Substitutions in an antibody Fv against RNA polymerase subunit delta

The starting design is an antibody Fv modelled against a largely helical surface of DNA-directed RNA polymerase subunit delta from Mycoplasmatota. All structures and changes in binding here come from computation, not measurement.

Target sequence: MKTMVDVAIEYLNSHGQDNFENIFTAVKKEFQEKWQNEAKKNNLTMEEILVKKTGEFYKLLTVYAKFTHLGNNEWDLSYIEK

Starting design: VH: QVQLVQSGAEVKKPGSSVKVSCKASGGNFFDGAPSWVRQAPGQGLEWMGWIMPAINYKNYAQKFQGRVIITADESSNTAYMELNSLKSEDTAVYYCAKQLLDDDDDDFDDFYHPLAIWGQGTMVTVSS VL: DIVLTQTPLSLPVSLGDQASISCRSSQSSLDSDGNTYLHWYLQKPGQSPKLLIYKVSNRASGVPDRFSGSGSGTDFTLKISRVEAEDLGVYFCSQDDDSLRTTFGAGTKLELK

In silico complex, binder last:
């Protein structure tokens, strides 16, 4: 099962260093249907659930050693070789 | 043992702007969603908004939308709150506050809840 | 918007009394993740607020066990089993919603008779 972290790794491998918004756009595209269903189930708007998912993804970027914050809202993989 | 240290008291005229700073020491300010909260003299606490500094993502209380600008400077480990078009009703102590973010679990809730560390407050007086 | 109503607004006590403060939310405090983000703070004169209780019933680090929180849904209570002089001040409840917005109650002043 593909995770938000998996999508972010795939994105950064193919696009290189990027800002959070662009990385998260790829994540949103992958999980859009799942999150729409979750929002309906919990009587939330899509905007409301996206605040939570943005925060969840941001926490994952900060705790996973695979990601490096380069400053100035730029992110990349910490490790480049396969 | 993060400390938040805020800039000093300010006296302002109506119609002007104020920018209050909040510098973190002993820890990382850029994790989570640090918030600004104000308290008019003898009144309760009023949440103004937060910023997720590392991703430049912000949320403001509707009351302050269009007048408040919350920013952060990563190089100085400092957040800022700017309030424009000041009125006498904006006389208050302004606090920055943040979550305890130094744990090693993956729980979302402890990354953003509750506001546990507070700055000392900055008195802003708007005299008519 | 969520409104938190605290009662009473002023609570005169003698030292050693039990104290009880209520916080009522205008809508359910249950978050979509199953947690209830209802917290309690104490603010002493001239000081910043200090976290006492988070997520209804959890005591923050260093908070004495004479403080306890309880409740669910829309009704929450902070209790102090034996009031000490250091407990005097203003108590605020707060709630975080699903968009991480915070609401505070108006406060309850715990003061000597």
């Amino acid at each position: 099962m593909k995770t938000m972290v998996d999508v972010a790794i795939e994105y950064l491998n193919s696009h290189g260093q990027d800002n959070f918004e662009n990385i998260f756009t790829a994540v949103k595209k992958e999980f859009q249907e799942k999150w729409q269903n979750e929002a309906k189930k919990n009587n939330l708007t899509m905007e409301e659930i996206l605040v939570k998912k943005t925060g969840e993804f941001y926490k994952l970027l900060t705790v996973y050693a695979k990601f490096t914050h380069l400053g100035n809202n730029e992110w990349d993989l910490s490790y480049i070789e396969k | 043992q993060v400390q938040l240290v805020q800039s000093g008291a300010e006296v302002k005229k109506p119609g002007s702007s104020v920018k209050v700073s909040c510098k973190a020491s002993g820890g990382n300010f850029f994790d989570g969603a640090p918030s600004w909260v104000r308290q008019a003299p003898g009144q309760g606490l009023e949440w103004m908004g937060w910023i997720m500094p590392a991703i430049n993502y912000k949320n403001y209380a509707q009351k302050f939308q269009g007048r408040v600008i919350i920013t952060a400077d990563e190089s100085s480990n400092t957040a800022y709150m700017e309030l424009n078009s000041l009125k006498s009703e904006d006389t208050a102590v302004y606090y920055c506050a943040k979550q305890l973010l130094d744990d090693d679990d993956d729980d979302f809730d402890d990354f953003y809840h509750p506001l546990a560390i507070w700055g000392q407050g900055t008195m802003v007086t708007v005299s008519s | 918007d969520i409104v938190l109503t605290q009662t009473p607004l002023s609570l005169p006590v003698s030292l050693g009394d039990q104290a009880s403060i209520s916080c009522r939310s205008s809508q359910s405090s249950l978050d979509s993740d199953g947690n209830t983000y209802l917290h309690w703070y104490l603010q002493k004169p001239g000081q910043s607020p200090k976290l006492l209780i988070y997520k209804v019933s959890n005591r923050a680090s260093g908070v004495p066990d004479r403080f306890s929180g309880s409740g669910s849904g829309t009704d929450f209570t902070l209790k102090i089993s034996r009031v000490e002089a250091e407990d005097l001040g203003v108590y605020f409840c707060s709630q975080d919603d699903d968009s991480l917005r915070t609401t505070f109650g108006a406060g309850t002043k715990l003061e000597l008779k």

Numbering is sequential along each chain. Antibody residues are marked heavy or light, and all others belong to the target.

Heavy W50, M52, A54, I55 and Y57 in CDR-H2 together cover target F20, V51, T54, G55 and Y58, while CDR-H3 lies across G55, E56, Y58 and K59. Light D31, D33 and D98 form salt bridges with target K52. Each round modifies the parent sequence, meaning the best design so far.

Problem 1. Would heavy Y57W + light D33L bind better or worse than the starting design?

Solution. Far worse, by prediction. Heavy Y57 rests on target T54 in the parent, and leucine cannot replace the salt bridge from light D33 to target K52. The variant cannot be placed reliably, so the cause remains uncertain.

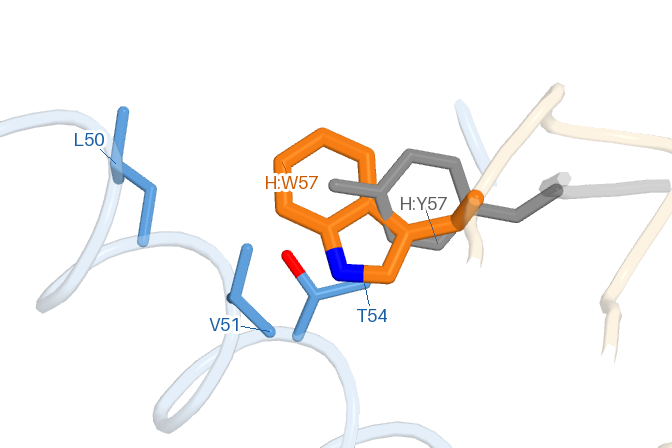
Heavy Y57W near target L50, V51 and T54, with the old side chain gray, the new one orange and target residues blue. Throughout, dashed lines are the polar contacts of just the one model drawn; some don't hold up in repeat predictions, and the text doesn't count them.

Problem 2. Is it correct to say that heavy D107E + heavy Y112V + light D98E outperforms the parent sequence?

Solution. No; predicted binding is on par, and the parent stays. Heavy E107 keeps the backbone hydrogen bond to target K59, but heavy V112 loses target G55. Light E98 still touches target L44 without bridging to K52. These contacts may be dispensable, or their loss offset.

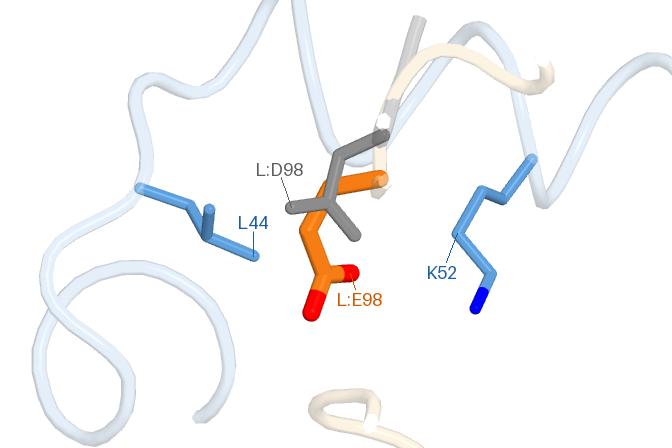
Light D98E beside target L44 and K52.

Problem 3. Hypothetically, would heavy Q99E make binding worse or better?

Solution. Better in the prediction, and it is carried forward. This CDR-H3 glutamine has no stable partner, whereas glutamate forms a salt bridge with target K59, the likely source of the gain. The antibody also shifts, bringing heavy L101 onto target V63 and heavy F108 onto target Y64. Heavy F111 replaces heavy D107 in making a backbone hydrogen bond to target K59.

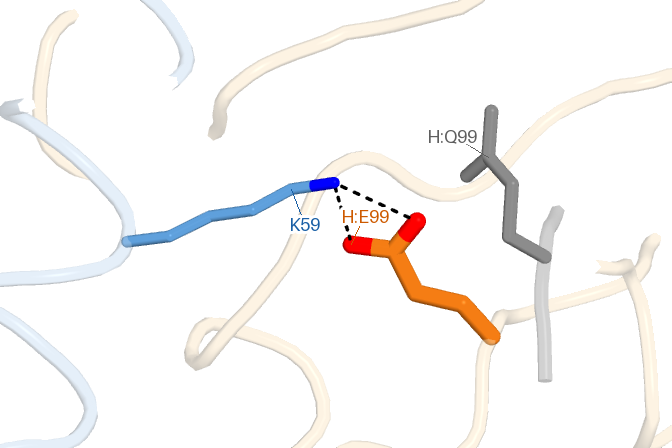
Heavy Q99E beside target K59.

Problem 4. Would heavy Y57W + heavy D106L + heavy H113F bind better or worse than the parent sequence?

Solution. It is predicted to bind worse. Heavy F113 settles against target K59, and heavy L106 grazes target V63 and Y64. Heavy W57 reaches target V51, which heavy W50 loses, and heavy A54 loses its backbone hydrogen bond to target Y58. The larger ring may disturb CDR-H2, though its effect is not isolated.

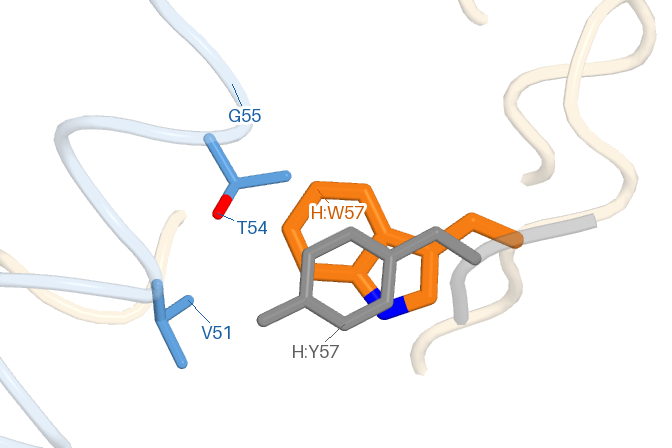
Heavy Y57W with target V51, T54 and G55.

Problem 5. Does heavy F30I + heavy D106L + light S99G outperform the parent sequence?

Solution. Yes; computed binding improves, and this becomes the parent. Heavy I30 keeps the backbone hydrogen bond to target Y58 and adds contact with T62 and H69. Heavy L106 lies against target V63 and Y64, a water-avoiding surface where aspartate has no lasting hold. Light G99 remains peripheral, but neighboring light L100 gains target E48 and V51. Better nonpolar packing plausibly explains the joint gain.

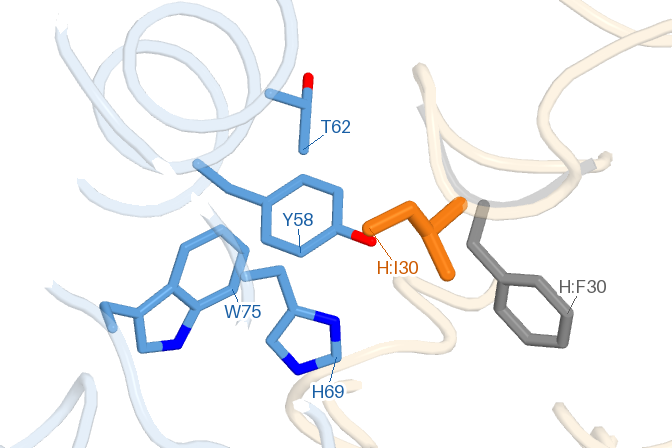
Heavy F30I among target Y58, T62, H69 and W75.

Problem 6. Would heavy Y57W + heavy L106F weaken or strengthen binding?

Solution. Predicted binding is far weaker. Heavy W57 again extends to target V51. Heavy F106 touches target K59 and V63 but lacks leucine's contact with Y64, and heavy F111 no longer presses against target K59. Either enlarged side chain may fit poorly.

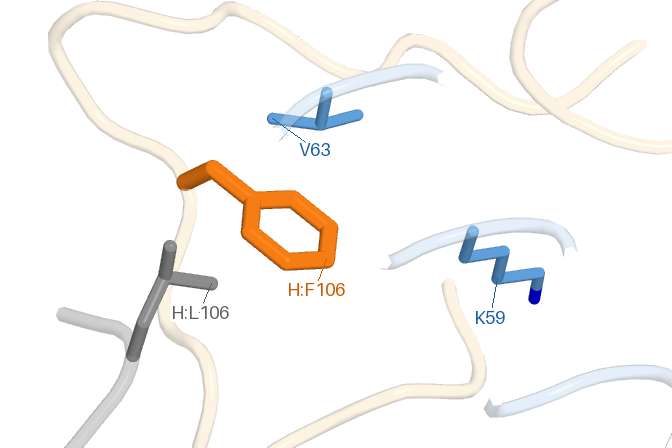
Heavy L106F near target K59 and V63, with the old binder laid onto the new pose.

Problem 7. Would heavy M52N + heavy A54T + heavy D103N bind better or worse than the parent sequence?

Solution. Far worse, as modelled. In the parent, heavy M52 covers target G55 and Y58, heavy A54 nestles among target Y58, H69 and W75, and heavy D103 skims target V63. Polar groups may suit that aromatic patch badly, but there is no dependable structure to check.

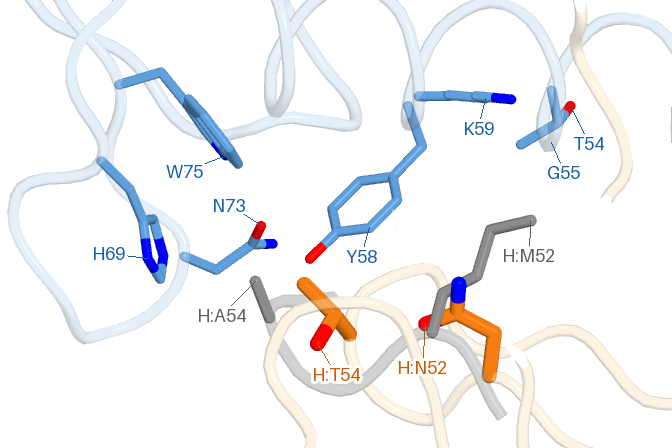
Heavy A54T + heavy M52N near target G55, Y58, H69 and W75.

Problem 8. Is it correct to say that heavy I30T + light D98V outperforms the parent sequence?

Solution. No; it is predicted to underperform. Heavy T30 keeps its backbone bond but loses target T62 and H69. Light D98 by now sits near negatively charged target E56; valine removes that repulsion and touches target L44 and K52. However, the salt bridge from light R101 to target E48 disappears, and the losses may outweigh the relief.

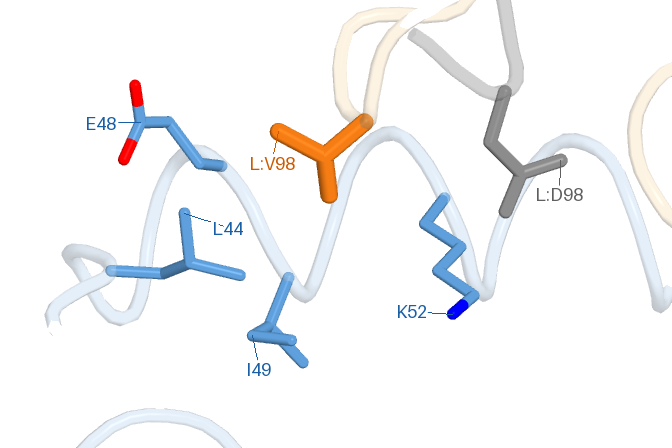
Light D98V near target L44, E48, I49 and K52, with the old binder superimposed on the new pose.

Problem 9. Hypothetically, would heavy L101Y + light D98S make binding worse or better?

Solution. Neither, by prediction, so the parent stays. Heavy Y101 retains contact with target K59 and V63 and adds a hydrogen bond to K59. Meanwhile heavy F111 stops leaning on that lysine, and light S98 only brushes target L44 and K52. Gains and losses may cancel.

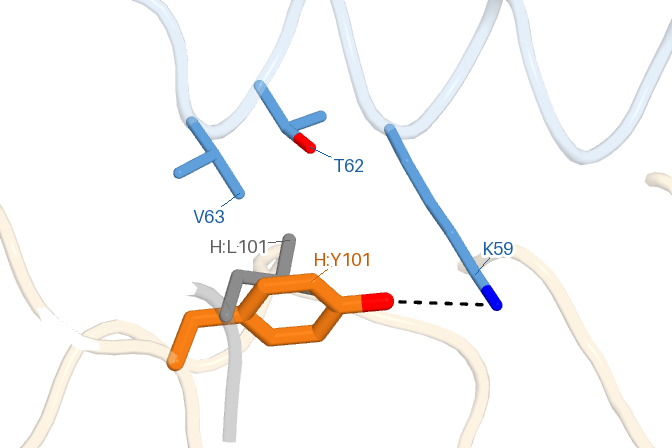
Heavy L101Y with target K59, T62 and V63.

Problem 10. Would heavy I30G bind better or worse than the parent sequence?

Solution. About the same in the model, and isoleucine is retained. Glycine gives up target T62 and H69 but preserves the backbone hydrogen bond to Y58. The backbone therefore seems to matter most here, which cautions against attributing rounds 5 and 8 to this side chain.

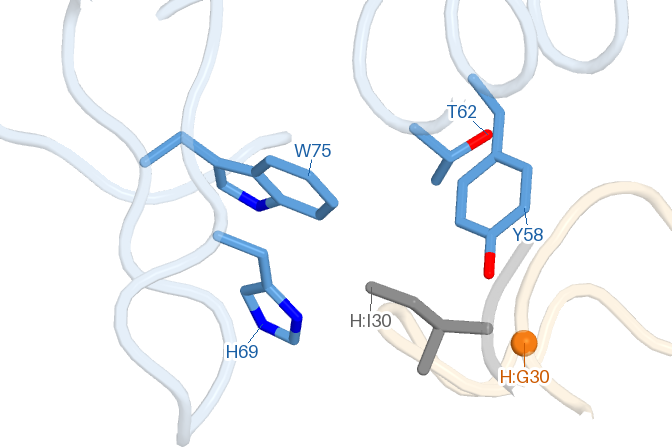
Heavy I30G among target Y58, T62, H69 and W75.

Problem 11. Does heavy P53V + light L100F outperform the parent sequence?

Solution. No; computed binding is worse. Heavy V53, which has the amide hydrogen that proline lacks, gains a backbone hydrogen bond to target Y58. Light F100 trades target K52 for L44. Heavy I30 and A54 both lose target H69, and light R101 loses its bridge to target E48, suggesting a cost to neighboring contacts.

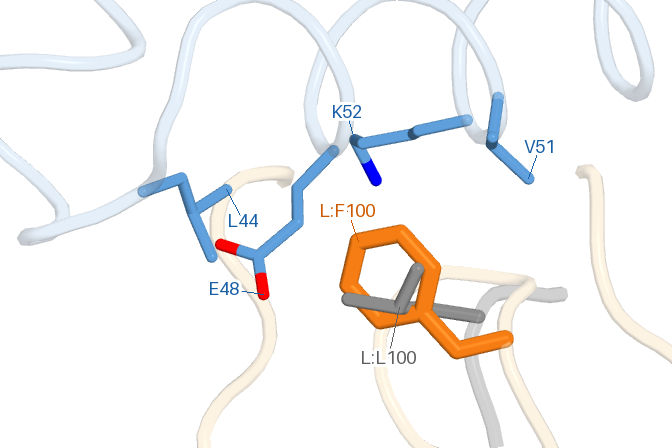
Light L100F with target L44, E48, V51 and K52.

Problem 12. Would heavy G32V make this antibody worse or better at binding?

Solution. Worse, according to the prediction. This CDR-H1 glycine lightly touches target Y58 and T62, while valine just reaches V63. Heavy D31 gains a backbone hydrogen bond to target T62, and heavy I30 loses target H69. These small changes explain little; the loop may need glycine's flexibility.

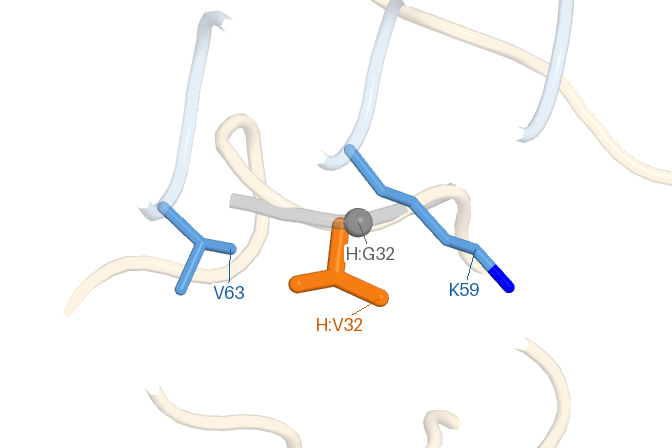
Heavy G32V near target K59 and V63.

Problem 13. Would light S32L bind better or worse than the parent sequence?

Solution. It is expected to bind worse. This CDR-L1 serine hydrogen-bonds to target E38, which leucine's side chain cannot do. Leucine instead meets target N42, L44 and K52, and the bridge between light R101 and target E48 breaks. Added packing apparently fails to repay the polar losses.

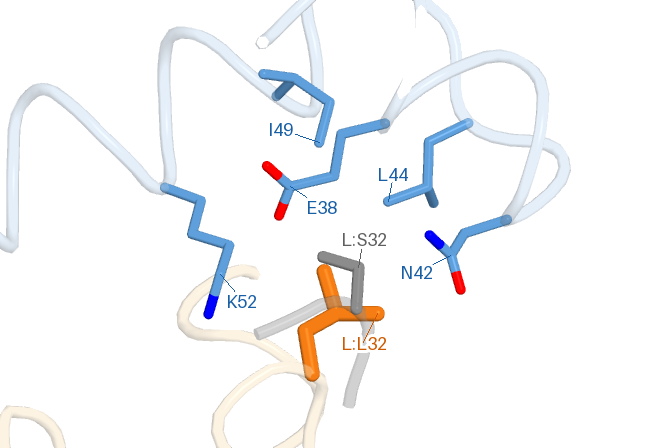
Light S32L among target E38, N42, L44, I49 and K52.

Problem 14. Is it correct to say that heavy A54S outperforms the parent sequence?

Solution. No; its predicted binding is far worse. Serine keeps the backbone bond to target Y58 and even adds another hydrogen bond there, while still touching Y58 and W75. A hydroxyl probably pays heavily for shedding water among these rings, where alanine's methyl group sits comfortably.

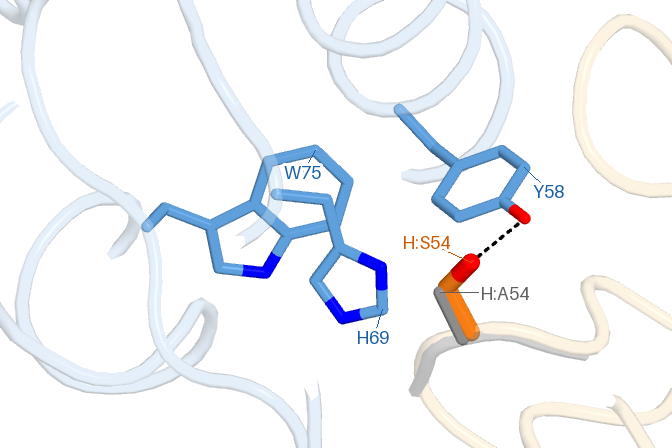
Heavy A54S beside target Y58, H69 and W75.

Problem 15. Hypothetically, would heavy W50F + heavy E99Y + light S32N make binding worse or better?

Solution. Far worse, as computed. In the parent, heavy W50 covers target V51, heavy E99 pairs with target K59, and light S32 bonds to target E38. Losing the charge introduced in round 3 is a plausible cause, but all three positions change and no trustworthy pose emerges.

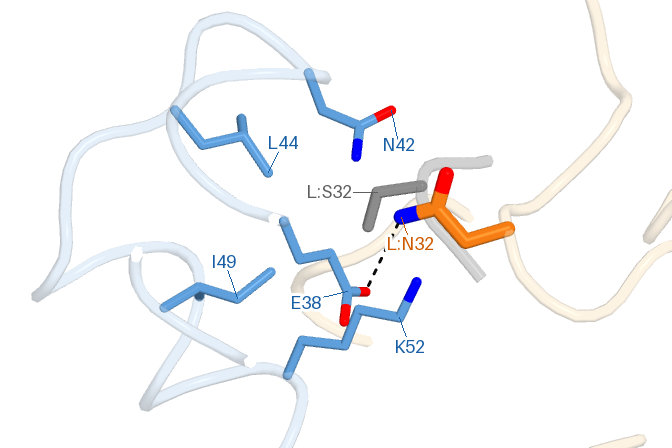
Light S32N near target E38, N42, L44, I49 and K52.

Problem 16. Would heavy F108E + light D33N bind better or worse than the parent sequence?

Solution. Better, by prediction, and both substitutions are carried forward. Light D33, originally paired with target K52, lies near target E56 in this parent. Neutral asparagine touches the area only faintly and probably relieves the repulsion. Neither heavy F108 nor heavy E108 holds a steady contact here, so contacts cannot explain any contribution from that change.

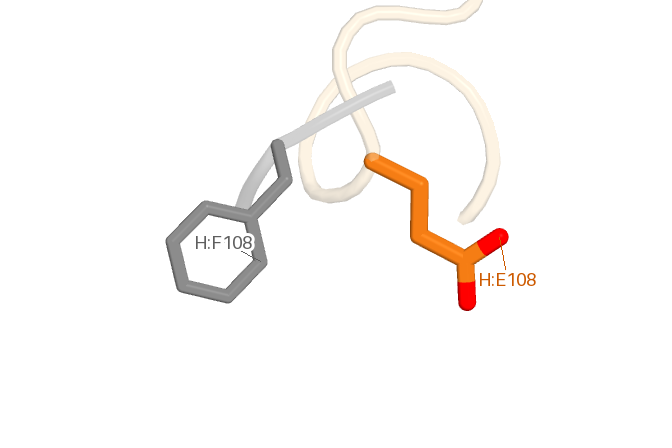
Heavy F108E, with no target residue close enough to be drawn.

Problem 17. Does heavy P53V + heavy Y57Q outperform the parent sequence?

Solution. No; it is predicted to fall far short. Heavy V53 again gains a backbone bond to target Y58, but heavy Q57 only skims target E21 and T54, whereas tyrosine rests on T54. Heavy W50 loses target V51, and heavy M52 moves from target G55 to T54, suggesting that CDR-H2 sits less well.

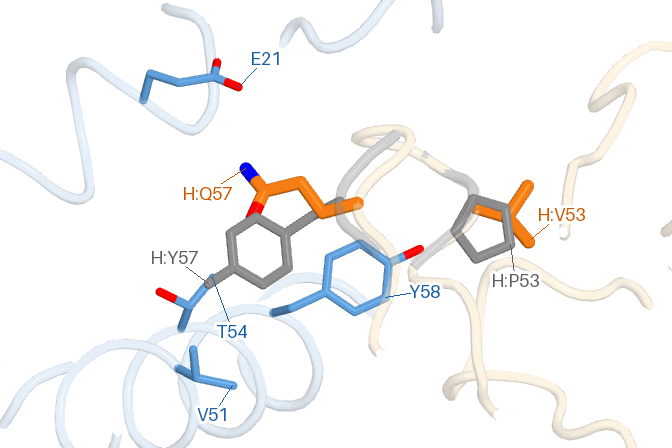
Heavy Y57Q + heavy P53V with target E21, V51, T54 and Y58.

The best design overall comes from round 16 and carries heavy F30I + Q99E + D106L + F108E with light D33N + S99G. It is predicted to bind far better than the starting design, with a confidently modelled interface.

Final design: VH: QVQLVQSGAEVKKPGSSVKVSCKASGGNFIDGAPSWVRQAPGQGLEWMGWIMPAINYKNYAQKFQGRVIITADESSNTAYMELNSLKSEDTAVYYCAKELLDDDDLDEDDFYHPLAIWGQGTMVTVSS VL: DIVLTQTPLSLPVSLGDQASISCRSSQSSLDSNGNTYLHWYLQKPGQSPKLLIYKVSNRASGVPDRFSGSGSGTDFTLKISRVEAEDLGVYFCSQDDDGLRTTFGAGTKLELK

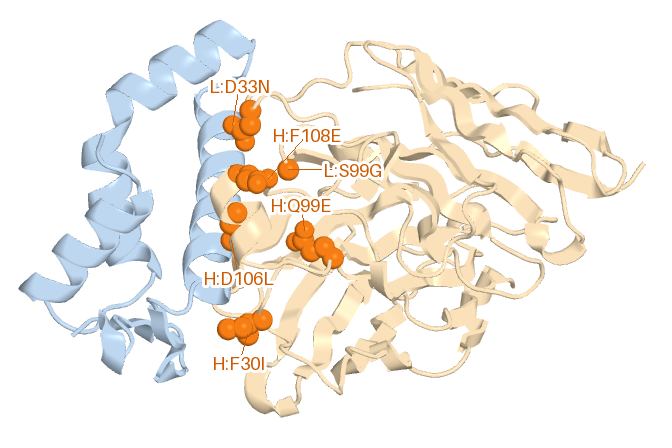
The whole final complex, with the target pale blue, the binder pale orange and side chains that differ from the start as orange spheres.

Against this target, the predictions favor a snug, largely nonpolar CDR-H2. Small heavy A54 and hydrophobic heavy I55 meet target Y58 and W75, while heavy W50, M52 and Y57 cover target V51, G55 and T54. In CDR-H3, they favor an acid at heavy 99 facing target K59, the only gain traced to a single substitution. Leucine at heavy 106, against target V63 and Y64, and neutral light N33, near target E56, are supported only in combinations. The light chain appears to benefit from small, polar light S32 and from light R101 pairing with target E48. Heavy 30 seems to work mainly through its backbone.

The predictions disfavor a hydroxyl at heavy 54, valine in place of heavy G32, and leucine at light 32. Every variant replacing heavy Y57 or P53 also fares worse, although always alongside other substitutions. An extra hydrogen bond or a larger side chain does not by itself promise better predicted binding.